Q: The target is a BRO-N domain-containing protein from Oscillospiraceae: MDYAARARRNISTDDLLQIASRVHSCSYGRNSIRSLDAEGDRWIVFADICKALGYKNPNHESKKVDPEEKRKLDIGLKNTLAVCINRRGLLRFSLFANKRDAADFQKWADKEIFGKGADTQ

The starting design is a 91-residue minibinder: DVYGFSGFTMRVEREGGKVKFSVRADLVDEFMEKAADVLKKMMGGKAKVRYDKKERILYVLVLDIALERKFKKIIENVIKNTLFVAEELNQ

A model of the two together, with the target as the first chain:
């Protein structure tokens, strides 16, 4: 396990507070979708998108996203980065996706995560 | 109870200008206590937060009902992030 600095297999209150202050989680049906603000943009955790849409291999699917539209960001435990995509990245991914749900997800995210009324942390 | 999400449920009770949230989650006591501590720090004196180990229920009493919507979102976000962290540590 590479969470090595987490002696005692425990999360501190301060670490959890920092995560909960940075990462916003909202619901798409029964799926929780994580997002965060970084580098002047808003990013959605790509693995959460893949889970919601039924993709089995997020790493494979992430290769389809333009390098400028994705980032590896710290969304939780240290030394673990997650691939995240911005609004343009989701729009393009959805246009070329083989999943019928992709358009519905993109419209939901545009309203609930990227939209003017979406929560900010 | 009023709300059900993957990994947790929440009951909301309104009385006398206050709102009480009762939360159950798929988390061991240790993580529930950490989530409670985080909520205490975020809400300060505007809410009373307590985890009941016997009932396995996290109680949040919001002293001003005008804060219901804001604090409901904070509780949901903290619990969901705690569930994600617990999953990562368990994997």
């Amino acid at each position: 396990m590479d969470y090595a600095a987490r002696a005692r297999r425990n999360i501190s209150t301060d670490d959890l507070l920092q995560i909960a202050s940075r990462v916003h989680s909202c619901s798409y049906g029964r799926n929780s979708i994580r997002s965060l603000d970084a580098e002047g943009d808003r990013w959605i955790v790509f693995a959460d998108i893949c889970k919601a849409l039924g993709y089995k291999n997020p790493n494979h699917e992430s290769k389809k996203v333009d390098p400028e539209e994705k980032r590896k960001l710290d969304i939780g435990l240290k030394n673990t980065l997650a691939v995240c995509i911005n609004r343009r990245g989701l729009l393009r991914f959805s246009l070329f996706a083989n999943k019928r749900d992709a358009a519905d997800f993109q419209k939901w995210a545009d309203k609930e995560i990227f939209g003017k009324g979406a929560d900010t942390q | 109870d009023v709300y059900g999400f993957s990994g947790f449920t929440m009951r909301v009770e309104r009385e006398g200008g206050k709102v009480k949230f009762s939360v159950r989650a798929d988390l061991v006591d240790e993580f529930m206590e950490k989530a409670a501590d985080v909520l205490k720090k975020m809400m300060g004196g505007k809410a009373k937060v307590r985890y009941d180990k016997k009932e396995r229920i996290l109680y949040v009493l919001v002293l001003d009902i005008a804060l219901e919507r804001k604090f409901k979102k904070i509780i949901e976000n903290v619990i969901k992030n705690t569930l994600f962290v617990a999953e990562e540590l368990n994997q």

Where do they meet?

A: The binder's first helix lies against target I11 and the helix bearing T13, D14, L16 and L17. Its second helix runs past target A20, the strand containing S25 and S27, and the loop residue L77. All structures and binding effects here come from a prediction model, not from experiments.

Q: With the starting design as the baseline, what does V38→Y + L89→F do?

A: Binder V38, in the first helix, rests on target L16 and L17, while L89, in the second, touches target L77. The variant is far less likely to bind, by the model, and has no reliable placement. An aromatic ring may be too bulky at either position.

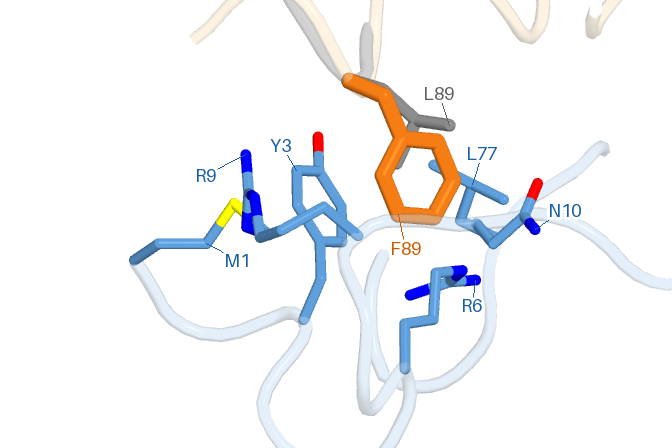
L89→F is overlaid on the earlier pose near target R9, N10 and L77, with the old side chain gray, the new one orange and target residues blue. Dashes in these pictures mark polar contacts in a single prediction; the text counts only contacts that most of the models share.

Q: What about K80→W + F84→W?

A: Both are in the second helix. K80 contacts target S25 and hydrogen-bonds to S27; F84 lies against target S32 and R34. Computed binding goes up, and this becomes the baseline. W80 keeps the lysine's contacts and adds target N31 and S32, while W84 hydrogen-bonds to S32 and stays on R34. Binder S6 also gains a backbone hydrogen bond with target R30. Tryptophan's broad ring and NH group plausibly suit these polar strands, though the credit belongs to the pair.

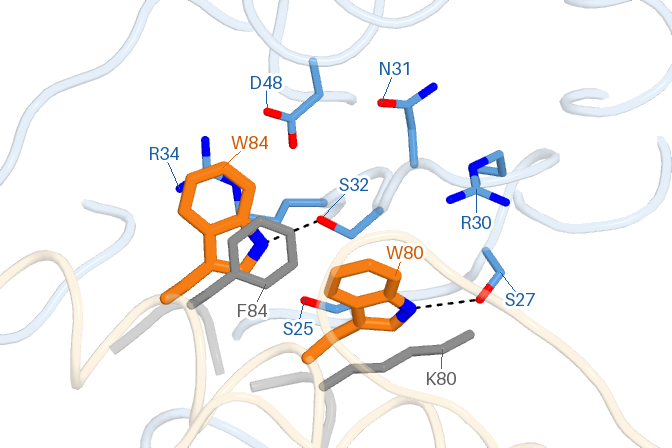
K80→W + F84→W is shown with target S25, S27, R30, N31, S32 and R34.

Q: How does F5→Y fare?

A: F5, in the binder's first strand, leans on target S27. The replacement is predicted to improve binding and joins the baseline. Y5 reaches target R30 as well, W80 now touches R30 too, and binder E76 gains a hydrogen bond to S27. Tyrosine keeps the ring and adds a polar tip, which probably suits the arginine-bearing loop.

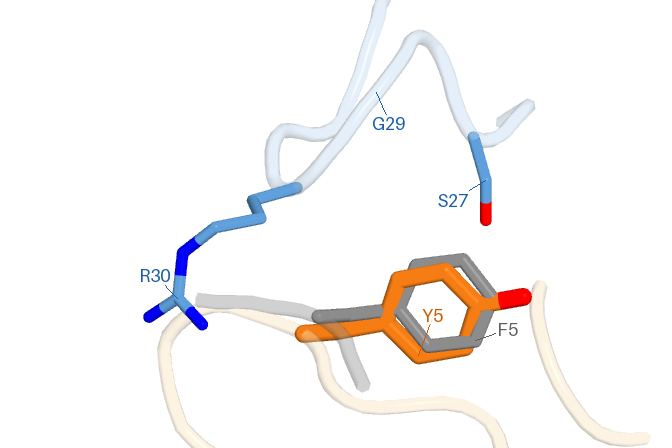
F5→Y is shown beside target S27, G29 and R30.

Q: And K34→L + E76→V?

A: Binder K34, in the first helix, hydrogen-bonds to the backbone of target I11, and E76, in the second, to target S27. The pair is predicted to be very damaging. L34 settles against target I11, T13 and L16, but V76 only grazes S25 and C26. Binder Y5 loses R30, and W80 loses its bond to S27. Neither new side chain can hydrogen-bond, and added nonpolar contact apparently fails to compensate.

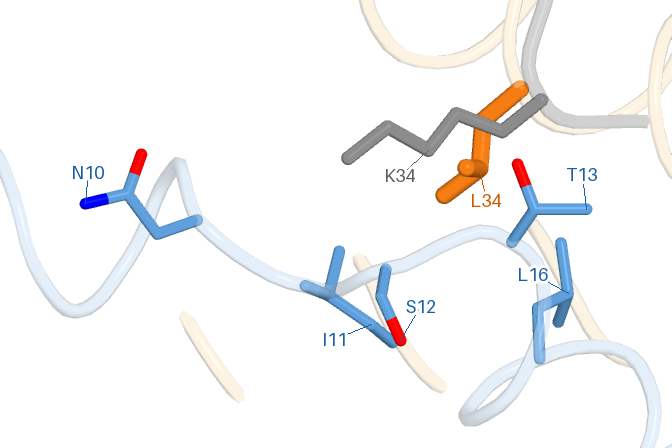
K34→L is shown near target I11, T13 and L16.

Q: What happens with E30→S + M42→S?

A: In the first helix, binder E30 brushes target N10, and M42 covers target L17 and A20. This is expected to be a weaker binder. Neither serine holds a steady contact, and binder K34 loses its backbone bond. Leaving the nonpolar patch at L17 uncovered may contribute, though the two replacements are not separated.

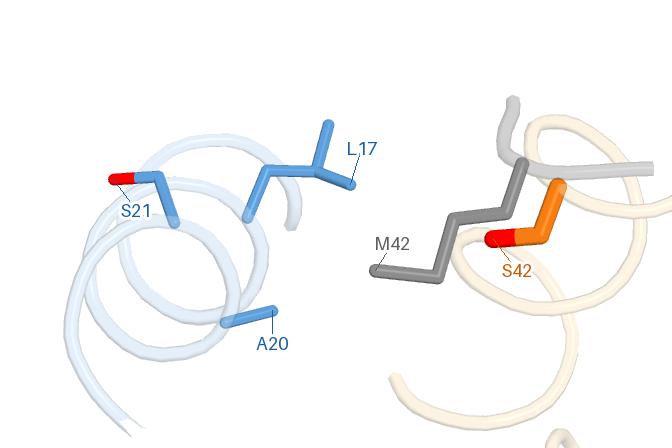
M42→S is shown with target L17, A20 and S21.

Q: What does V78→E do?

A: V78, in the second helix, makes only faint contact with target A20. Computed binding drops sharply, and the model finds no dependable arrangement. So light a contact does not explain this. A charge may be poorly accommodated beside target L16 and A20, or may disturb the binder's own packing.

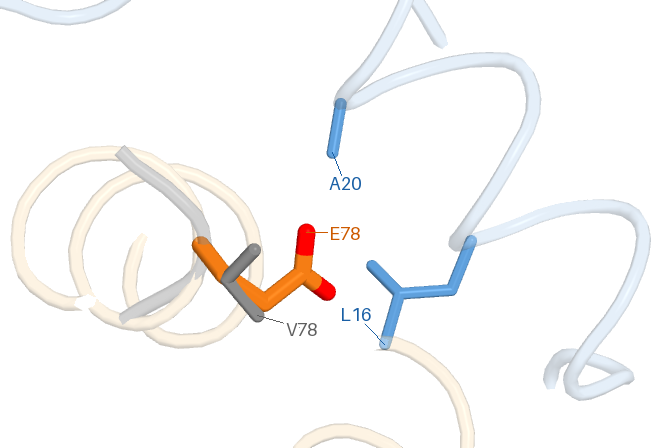
V78→E is overlaid on the earlier pose beside target L16 and A20.

Q: How about K41→Y + R69→I?

A: K41, in the first helix, touches target T13 and forms a salt bridge with D14. R69, in the second, skims target E112. The pair is predicted to be tolerated, with no clear gain, so the baseline stays. Y41 moves onto target L17, and I69 has no lasting contact. The ring's packing may offset the lost salt bridge.

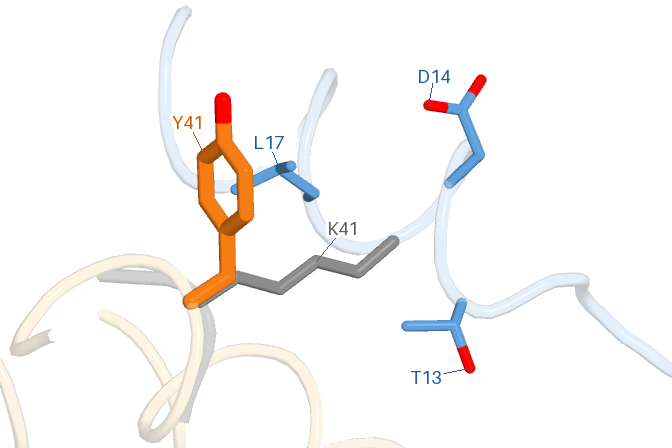
K41→Y is shown with target T13, D14 and L17.

Q: What does E76→M do?

A: It replaces the glutamate that hydrogen-bonds to target S27. The result is expected to be a much weaker binder. M76 hardly reaches S27, and other contacts go too: binder W80's bond to S27, Y5's contact with target R30, and K73's salt bridge with target E112. Methionine has the length but no carboxylate, suggesting that this polar group helps organize its neighbors.

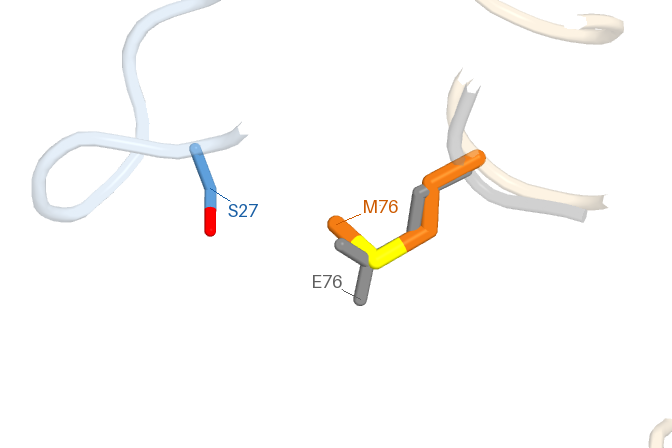
E76→M is shown beside target S27.

Q: And M42→T?

A: This is the methionine over target L17 and A20. Computed binding is essentially unchanged, and the baseline stands. T42 keeps only a glancing contact with L17, so the full methionine contact seems dispensable. Threonine's methyl group may preserve something serine cannot, or the earlier serine pair's predicted loss may involve binder position 30.

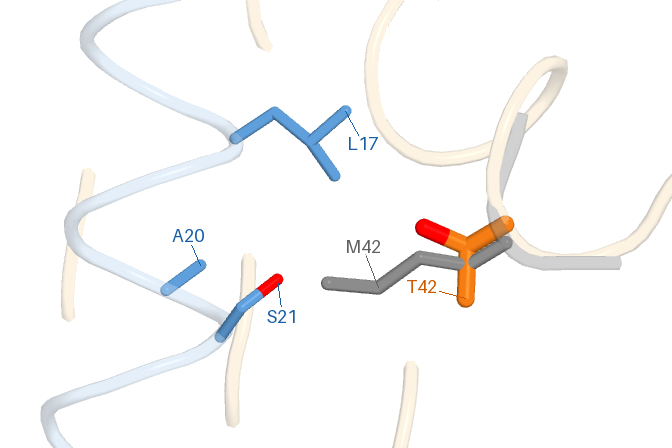
M42→T is shown with target L17, A20 and S21.

Q: What comes of R69→N + E88→Q?

A: R69 has its faint contact with target E112, and E88, late in the second helix, lies on target L77. The variant is about as likely to bind as the baseline, by the model, and is not adopted. N69 makes no stable contact. Q88 stays on L77 and hydrogen-bonds to its backbone and to target T80. Bonds at this edge may gain little over bonds to water.

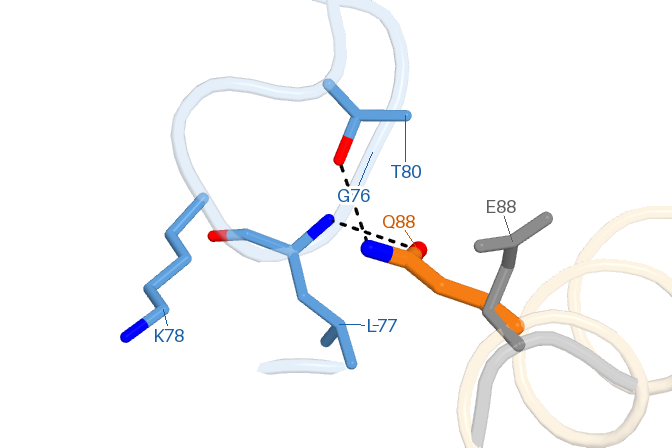
E88→Q is shown near target L77 and T80.

Q: What about E76→D + L89→F?

A: E76 bonds to target S27, and in this baseline L89 contacts target R9, N10 and L77. The pair is predicted to impair binding severely. D76 only brushes S25 and S27, F89 rests on target I11 and L77, and binder Y5 again loses R30. Aspartate keeps the charge but is probably too short for the bond. F89 may contribute, but it is not tried alone.

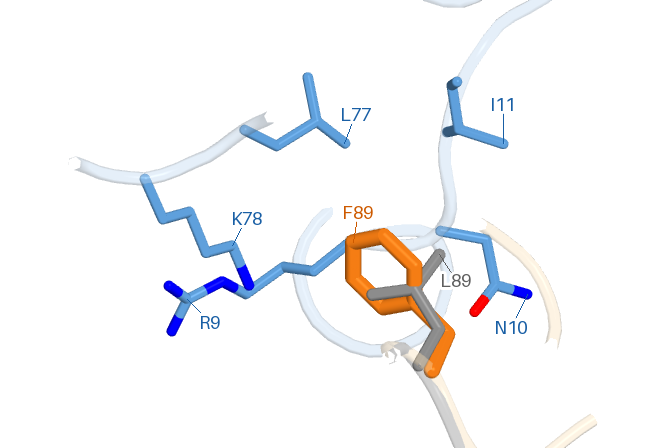
L89→F is shown with target R9, N10, I11 and L77.

Q: How does R69→Q fare?

A: It replaces the arginine that just reaches target E112. The change is predicted to be neutral, leaving the baseline in place. Q69, like isoleucine and asparagine here, has no steady target contact, so the position appears peripheral.

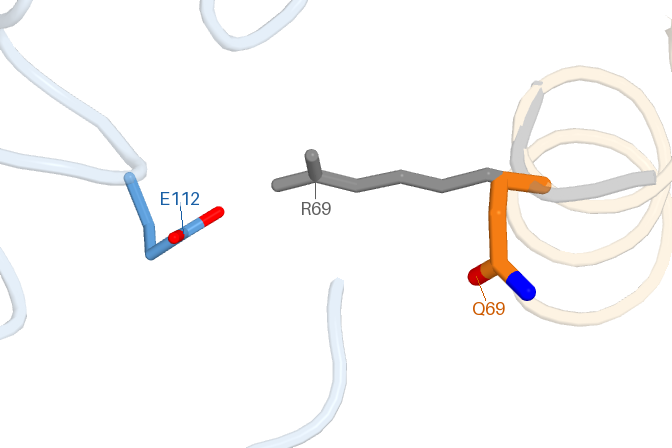
R69→Q is shown near target E112.

Q: And W80→N + E88→I?

A: Binder W80 spans target S25, R30, N31 and S32 and bonds to S27, while E88 touches target L77. Computed binding goes down steeply. I88 still touches L77, but N80 retains only S25. Binder Y5 and S6 lose target R30, and E76 loses its bond to S27. Removing the large ring is the likelier cause, since it seems to support this whole cluster.

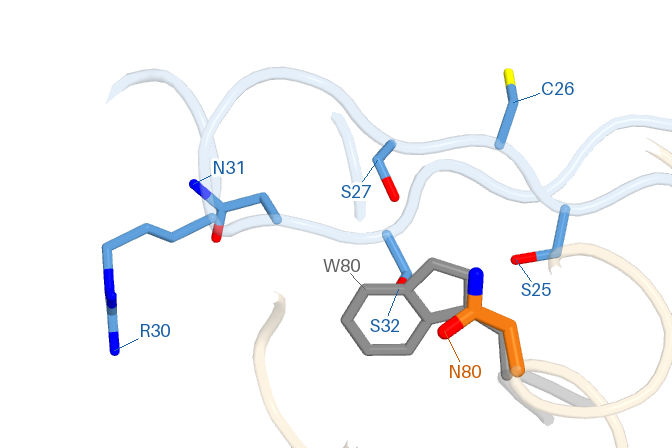
W80→N is shown with target S25, S27, R30, N31 and S32.

Q: What happens with K34→H + N81→G?

A: Binder K34 bonds to the backbone of target I11. N81, in the second helix, touches target A20 and hydrogen-bonds to S25 and the V23 backbone. By the model, this variant is much less likely to bind. H34 contacts target S12 and L16 and bonds to T13, while G81 scarcely meets S25. Glycine removes the amide's bonds and can loosen a helix, although histidine may share the blame.

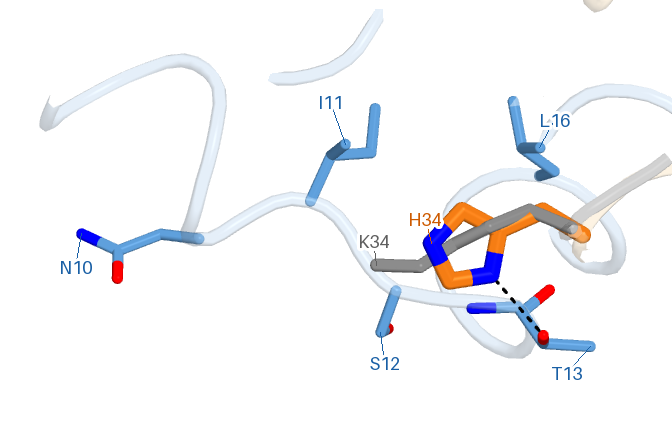
K34→H is shown near target I11, S12, T13 and L16.

Q: What does A35→R + D37→Q do?

A: In the first helix, A35 lightly touches target L16, and D37 rests against T13. The pair is predicted to be highly damaging, with no trustworthy complex to inspect. A long, charged arginine may not fit where alanine faces L16, but the glutamine's part is unknown.

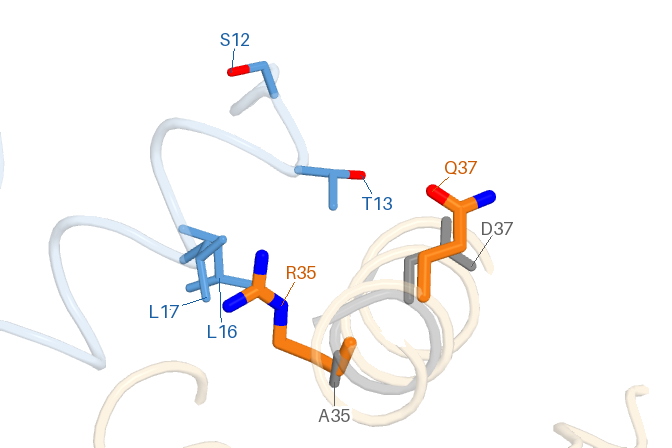
A35→R + D37→Q is overlaid on the earlier pose near target T13, L16 and L17.

Q: How about E30→D + E88→L?

A: Binder E30 grazes target N10, and E88 sits on target L77. Computed binding holds about level, so the baseline is kept. D30 has no persistent contact, L88 shifts to target T80, and binder L89 loses L77. Both replaced positions seem to lie on a forgiving rim.

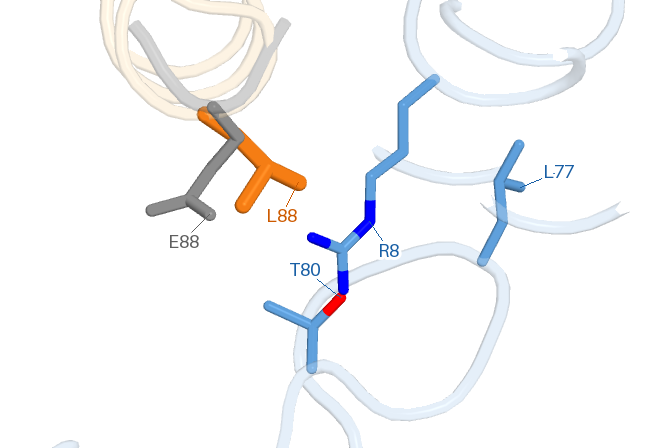
E88→L is shown with target R8, L77 and T80.

Q: And N81→D + E88→R?

A: N81 touches target A20 and bonds to S25 and the V23 backbone; E88 contacts target L77. This is expected to be a far weaker binder, and its placement is uncertain. Aspartate has asparagine's shape but cannot donate a hydrogen bond to a backbone carbonyl, and it may bury a charge. The arginine could also matter.

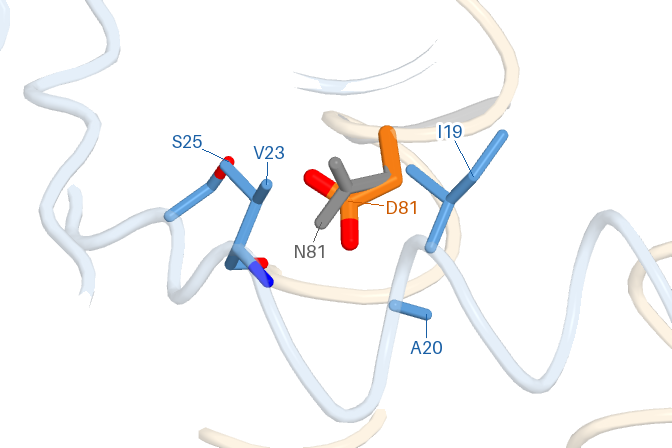
N81→D is overlaid on the earlier pose beside target I19, A20, V23 and S25.

Q: Which design is best overall?

A: The one carrying F5→Y + K80→W + F84→W, which has a confidently modelled interface and is expected to be a much stronger binder than the start: DVYGYSGFTMRVEREGGKVKFSVRADLVDEFMEKAADVLKKMMGGKAKVRYDKKERILYVLVLDIALERKFKKIIENVIWNTLWVAEELNQ

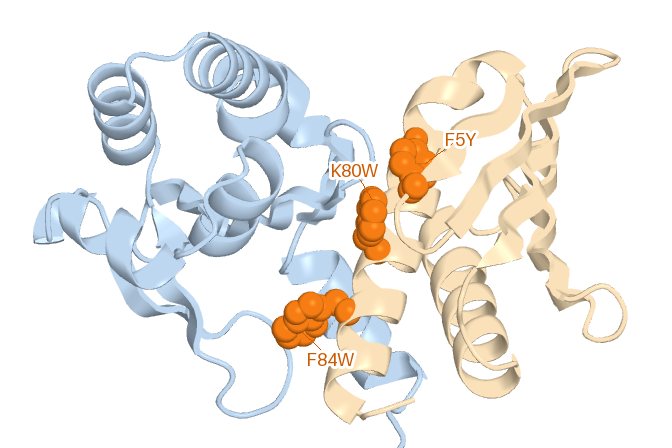
The final complex has the target in pale blue and the binder in pale orange, with side chains that differ from the start as orange spheres.

Q: What does this target want from a binder?

A: The predictions favor aromatic rings with polar groups over the target's S25 to R34 region: tyrosine at binder position 5 and tryptophans at 80 and 84, the latter two supported as a pair. They favor glutamate at 76, long and polar enough to bond with target S27. Keeping binder N81 and K34 for their bonds to the target backbone also looks preferable, though that evidence comes from paired replacements.

Near target L16, L17 and A20, the model favors compact nonpolar residues such as binder A35, V38 and V78, and leucine remains the safer choice at 89. Binder position 69 is permissive, 30, 41 and 88 accept some alternatives, and 42 accepts threonine, all without predicted gain. The predictions argue against charge at 78 and against losing glutamate 76 and, less directly, against shrinking 80, altering the amide at 81 or crowding the target's L16.